Client: The target is a DUF3850 domain-containing protein from Serratia: MSHELKILPEFFNAVISGHKKAEIRKADRLFSAGDELWLREWTVKNGYTGRDVYRVITHVADLMGYAPGYVMLSIEAEIKGVSCQ

The starting minibinder has 92 residues: NPNLSPLQRETVEAAETFLNQIVYIFIDGNKKDAEDGIARLRARIERADPKTLKPIIKVHQAVLKREEGKGKLPPKYLKRLKKFVEELIKEQ

Predicted starting complex, target first:
Amino acid sequence: MSHELKILPEFFNAVISGHKKAEIRKADRLFSAGDELWLREWTVKNGYTGRDVYRVITHVADLMGYAPGYVMLSIEAEIKGVSCQ
Amino acid sequence: NPNLSPLQRETVEAAETFLNQIVYIFIDGNKKDAEDGIARLRARIERADPKTLKPIIKVHQAVLKREEGKGKLPPKYLKRLKKFVEELIKEQ
Repeated sequence: MSHELKILPEFFNAVISGHKKAEIRKADRLFSAGDELWLREWTVKNGYTGRDVYRVITHVADLMGYAPGYVMLSIEAEIKGVSCQ
Repeated sequence: NPNLSPLQRETVEAAETFLNQIVYIFIDGNKKDAEDGIARLRARIERADPKTLKPIIKVHQAVLKREEGKGKLPPKYLKRLKKFVEELIKEQ
């Protein structure tokens, strides 16, 4: 399954640089390990900038005790069948 | 459960996280996405190590008991999820 998600430029840059390895999102849809994220750079003023990147979810953590209704998505540039990073 | 391997524990934890997300989707009122989630969760459990089924059922029962006590999940969706868990029990 592929999830289209908006991401602000600062965070987009962090993802493509490899520094940002996780996304926190509201569980408004099912996220599962093996799913793809289609991260589209987007701004409030100008909308989509035209930059995007694909990432694969490697792990989903429920943030119940910290942020109920939110999950932390561990992400990588490619699908891996075992725990990594 | 101390008798599970690390990989089996990860499977049980993933199924719990899966169910928790479905609960939130139902609370938001998005029945279609929640039902799609139930179908995906069932498929994942069916492909998993059979030794994880009983622990998964136990954890899912605990999640539903907790959600019943919170009262945020509409009764019709709680009933739907209880039915899903009963179906898993029958597959043992």

Where do they meet?

Consultant: The target offers strand residues, including Asp35, Val60, Asp62 and Val71, beside a loop running from Ala27 to Ala33. Binder helices 1 and 2 cover this site, while Arg66 in helix 3 reaches target Met64. All structures and binding effects here are computed, and none has been tested by experiment.

Client: The first step is D33N, in helix 2. What happens?

Consultant: Binder Asp33 only grazes target Asp28. With the change, predicted affinity is higher, making this the current lead. Asn33 hydrogen-bonds to the backbone of that aspartate, though binder Ile25 loses contact with target Leu30. The neutral amide probably helps by supplying a donor and removing charge repulsion.

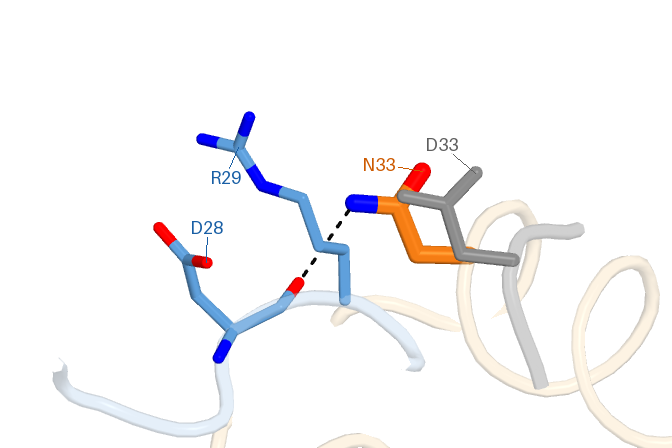
D33N, with the old side chain in gray, the new in orange, and target Asp28 and Arg29 in blue. Only one of the repeated predictions is pictured each time, with dashes for its possible hydrogen bonds; a bond that most other predictions lack is treated as absent in the text.

Client: What about N33D+R40K?

Consultant: This undoes Asn33 and replaces binder Arg40, which touches target Met1, bonds to the Leu30 backbone and forms a salt bridge with Asp35. The variant underperforms badly in silico and has no reliable pose. Only Lys40 distinguishes it from the start, suggesting that lysine cannot reproduce arginine's branched bonding.

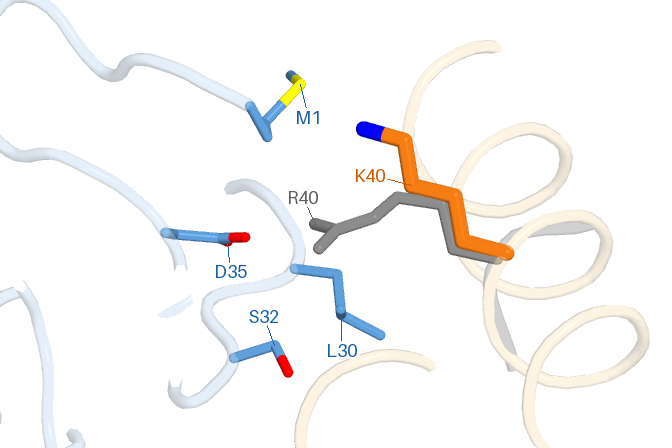
R40K laid onto the earlier design's pose, near target Met1, Leu30, Ser32 and Asp35.

Client: And N20Y+Q21L, in helix 1?

Consultant: Binder Asn20 hydrogen-bonds to target Asp62, while Gln21 rests against target Ala27, Phe31 and Val71 and bonds to the Phe31 backbone. Predicted affinity is far lower, with no dependable placement. Lost polar bonds could explain it, but the two changes cannot be separated.

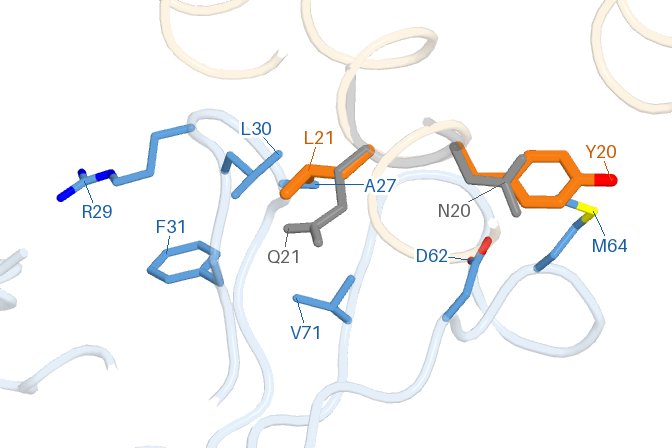
N20Y+Q21L laid onto the earlier design's pose, near target Ala27, Phe31, Asp62 and Val71.

Client: What does Q21F do alone?

Consultant: It swaps the amide bonded to target Phe31 for an aromatic ring. By the model, this design is much less likely to bind, and its position is uncertain. The ring cannot make that hydrogen bond and may also be too bulky.

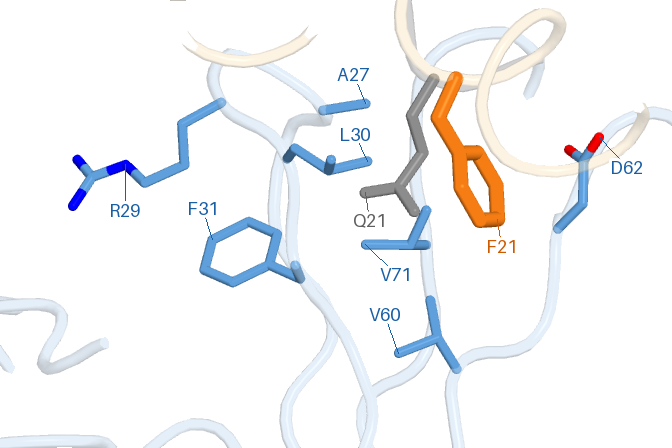
Q21F among target Ala27, Leu30, Phe31 and Val71.

Client: How about Q21Y+N33Y?

Consultant: Both original amides hold the target's backbone, at Phe31 and Asp28 respectively. Replacing them is predicted to be strongly deleterious. No trustworthy complex emerges, though plausibly the tyrosine hydroxyls sit too far out to restore those bonds.

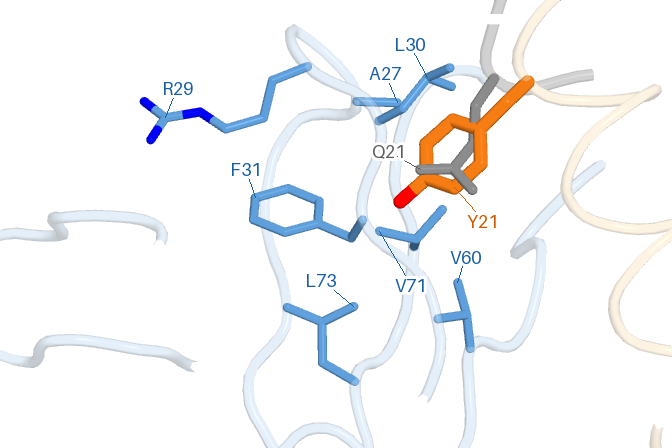
Q21Y beside target Ala27, Phe31, Val71 and Leu73.

Client: And Q21I+N33Q?

Consultant: The same two backbone bonds are at stake. The modelled interaction gets much weaker, leaving no credible pose. Isoleucine has no polar group and glutamine may overreach, so either could contribute.

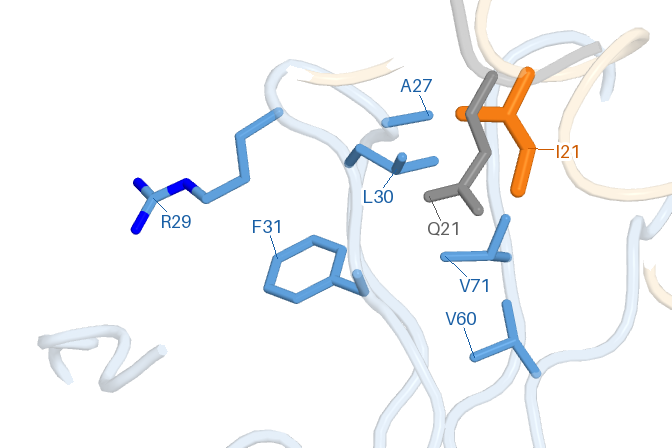
Q21I near target Ala27, Leu30, Phe31 and Val71.

Client: What comes of F18A+Y24R?

Consultant: In helix 1, Phe18 lies against target Leu30 and Ser32, and Tyr24 touches target Ala27 and Gly69 and bonds to Asp62. The pair outperforms the current lead in silico and is carried forward with Asn33. Ala18 just brushes Leu30, and Arg24 keeps only Gly69. Binder Thr17 and Asn20 gain contacts with target Asp62 and Met64 respectively, while binder Arg44 now touches target Ser32 without hydrogen-bonding to it. Less bulk may let the helix settle, or positive charge may suit the nearby acids, but neither change can be credited alone.

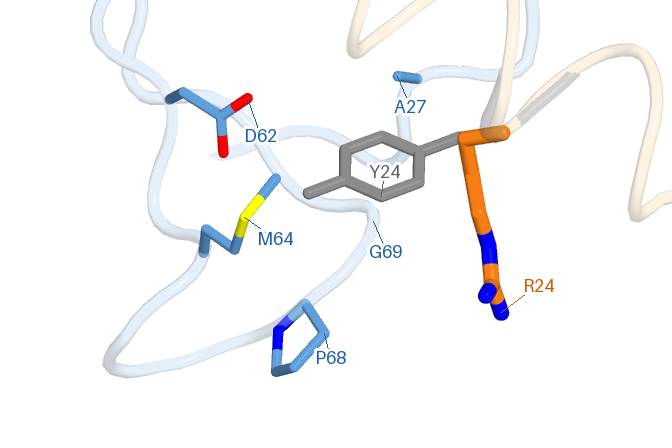
Y24R with target Ala27, Asp62, Met64, Pro68 and Gly69.

Client: From there, what about A18V+N33E?

Consultant: Binder Ala18 skims target Leu30, and Asn33 holds the target's Asp28 backbone and touches Arg29. Predicted affinity is much lower, and the pose is unresolved. Glutamate probably restores repulsion while removing a donor, although valine may add crowding.

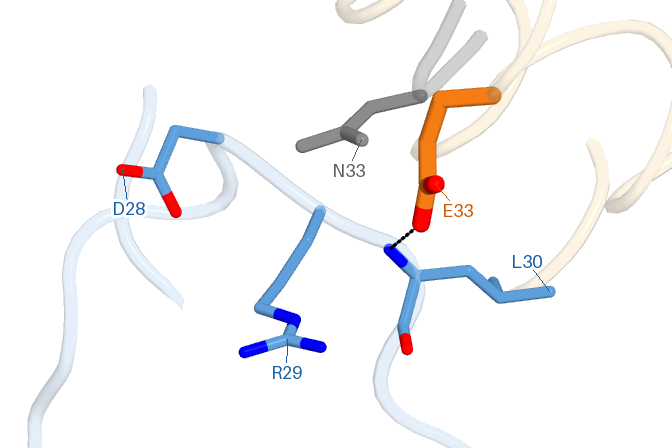
N33E beside target Asp28, Arg29 and Leu30.

Client: And Q21I by itself?

Consultant: In the current lead, Gln21 contacts target Ala27, Leu30 and Val71 and bonds to the Phe31 backbone. The modelled interaction gets weaker. Ile21 keeps the packing but loses the bond. Binder Thr17 also leaves target Val60 and Asp62, and Asn20 loses its hydrogen bond, so glutamine seems to position this stretch of helix.

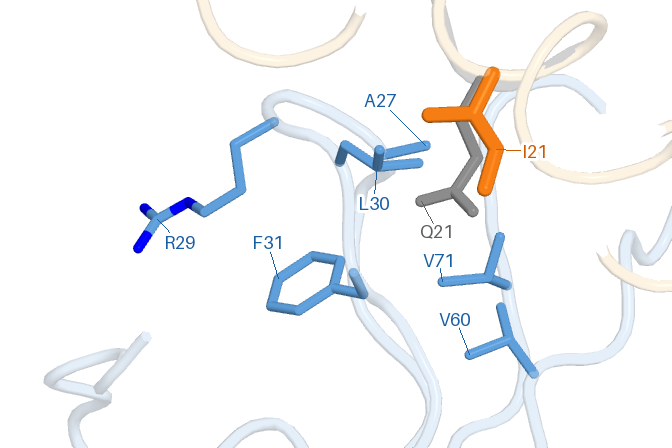
Q21I among target Ala27, Leu30, Phe31, Val60 and Val71.

Client: What does G37Q do?

Consultant: Gly37, in binder helix 2, makes only glancing contact with target Leu30. The change is predicted to be highly deleterious, with no reliable arrangement of the chains. There is probably too little room for a long side chain where the helix passes the loop.

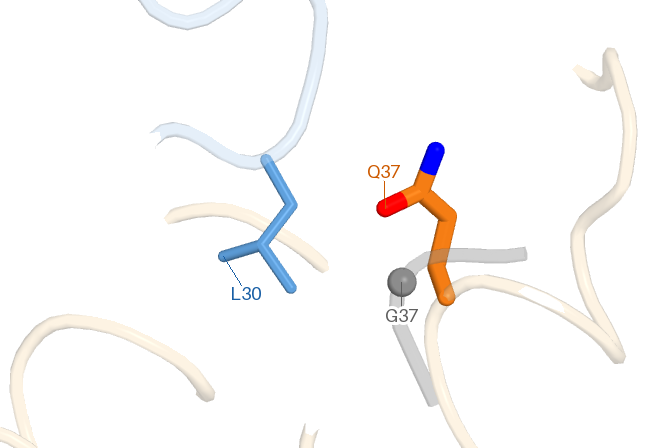
G37Q next to target Leu30.

Client: And N3S?

Consultant: Asn3 sits in a binder loop without lasting target contact. The change is predicted to be neutral and is not kept. Ser3 also stays clear of the target. Binder Asn20 and Arg66 lose touch with target Met64, apparently at little cost.

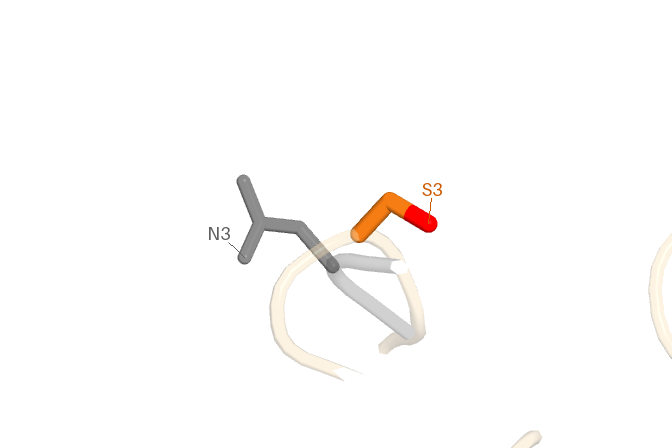
N3S, with no target residue close enough to draw.

Client: How does R44K fare?

Consultant: Arg44, in binder helix 2, touches target Ser32 and bonds to the Ala33 backbone. Predicted affinity is about the same, so the current lead stands. Lys44 makes both contacts, suggesting that either long, positive donor serves.

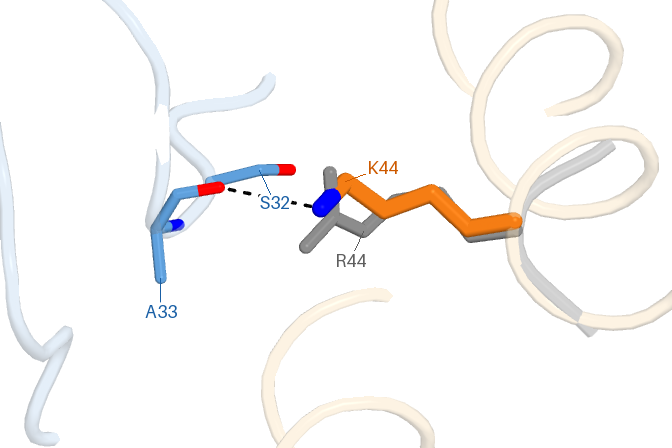
R44K beside target Ser32 and Ala33.

Client: What about N20K?

Consultant: Binder Asn20 bonds to target Asp62 and touches Met64. The modelled interaction is essentially unchanged, and Asn20 stays. Lys20 forms a salt bridge with Asp62, but both it and binder Arg66 lack the Met64 contact. One polar partner for the aspartate seems about as useful as the other.

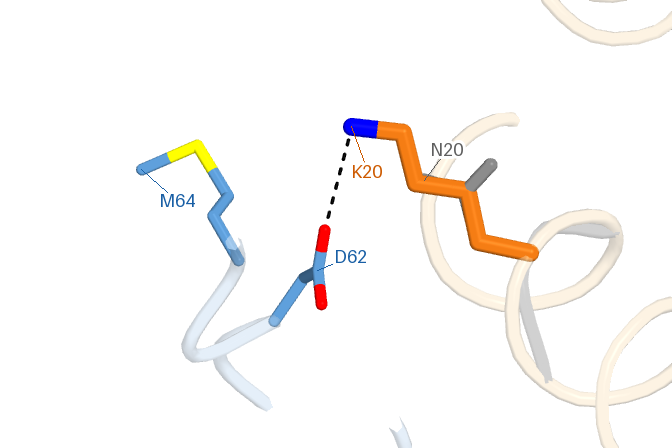
N20K with target Asp62 and Met64.

Client: And T17Y+Q21Y?

Consultant: Binder Thr17 lies against target Val60 and Asp62, while Gln21 holds the target's Phe31 backbone. This variant is far less likely to bind, by the model, and cannot be placed with confidence. Two large rings may crowd the site besides removing the amide's bond.

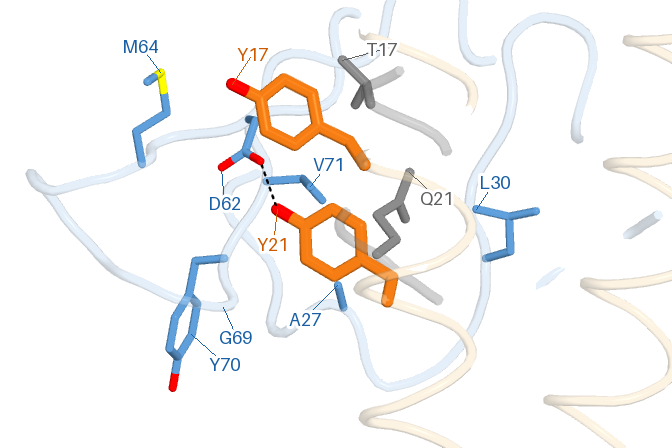
T17Y+Q21Y near target Ala27, Leu30, Asp62, Met64 and Val71.

Client: What happens with N20Q+Q21N?

Consultant: The amides bonded to target Asp62 and Phe31 exchange lengths. Predicted affinity is far lower. Gln20 scarcely reaches Asp62, and Asn21 makes only faint contacts, without the backbone bond. Binder Thr17 and Arg66 also lose target Val60 and Met64 respectively. Reach appears to matter as well as chemistry, though the blame cannot be divided.

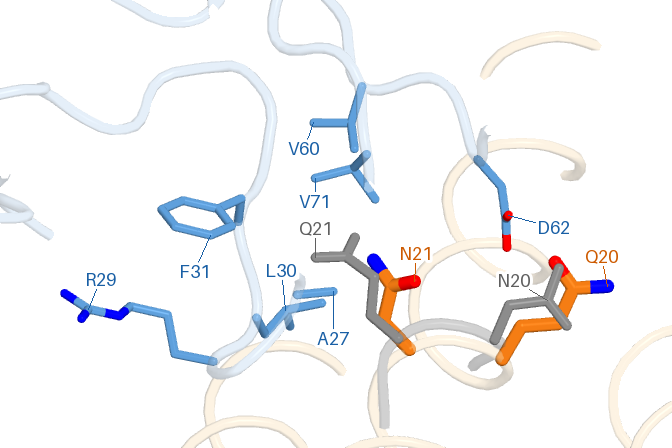
N20Q+Q21N among target Ala27, Leu30, Phe31, Asp62 and Val71.

Client: How about A18N?

Consultant: Binder Ala18 hardly meets target Leu30. The variant underperforms the current lead in silico, even though Asn18 makes fuller contact with Leu30. The contacts do not explain this, although placing an amide against a nonpolar side chain may be costly.

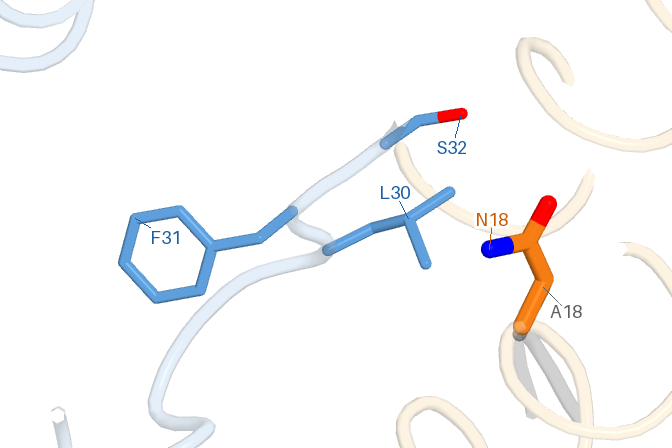
A18N near target Leu30, Phe31 and Ser32.

Client: And N33H+R44M?

Consultant: Binder Asn33 engages target Asp28 and Arg29, and Arg44 engages target Ser32 and Ala33. Together the changes are predicted to be deleterious. His33 preserves its position's contacts, whereas Met44 has no steady partner, and binder Thr17, Asn20 and Arg66 lose some packing. That points toward the missing donor at 44 without isolating it.

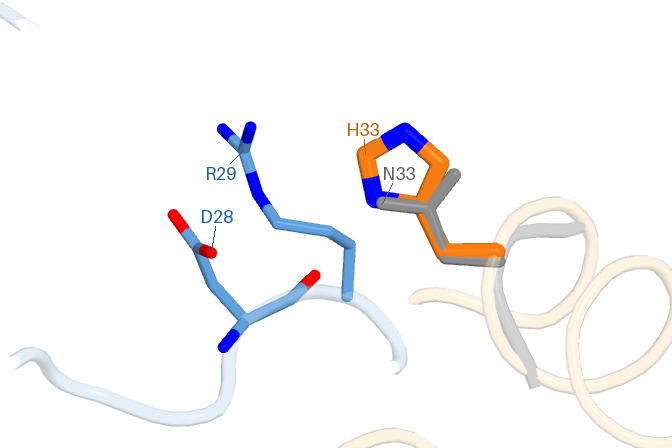
N33H beside target Asp28 and Arg29.

Client: What does I25L do?

Consultant: Ile25, in binder helix 1, rests against target Asp28 and Arg29. Predicted affinity is lower with leucine. Both contacts survive, and binder Asn30 gains a bond to the target's Asp28 backbone, so the contacts leave this result unexplained.

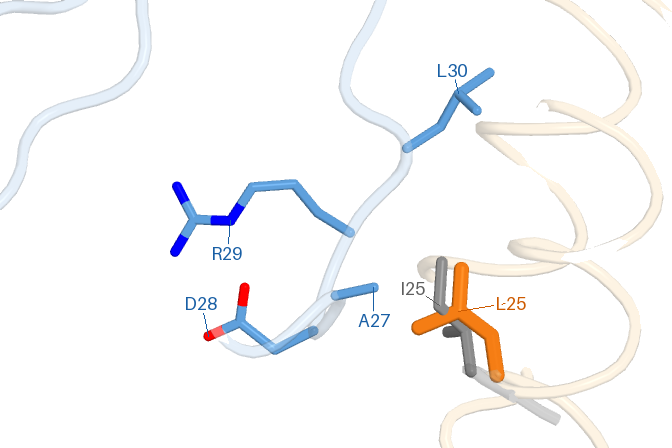
I25L with target Ala27, Asp28, Arg29 and Leu30.

Client: Which design is best overall?

Consultant: The one carrying D33N+F18A+Y24R, which far outperforms the start in silico and has a confidently modelled interface: NPNLSPLQRETVEAAETALNQIVRIFIDGNKKNAEDGIARLRARIERADPKTLKPIIKVHQAVLKREEGKGKLPPKYLKRLKKFVEELIKEQ

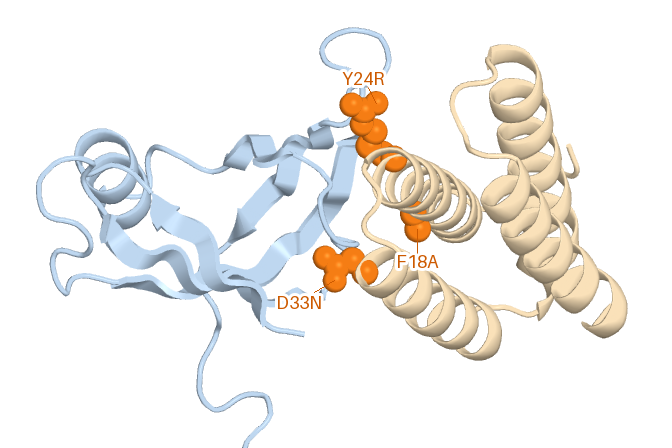
The whole final complex, with the target pale blue, the binder pale orange and side chains that differ from the start as orange spheres.

Client: What does this target want from a binder?

Consultant: The predictions favor hydrogen bonds to the backbone of its Ala27 to Ala33 loop. On the binder, that means glutamine at 21, a neutral donor such as asparagine at 33, arginine at 40, which also pairs with target Asp35, and arginine or lysine at 44. Asparagine or lysine at binder position 20 suits target Asp62. Around these, they favor binder Ile25, Gly37, and Ala18 together with Arg24. They argue against replacing Gln21, putting an acid at 33 or asparagine at 18, or adding a long side chain at 37.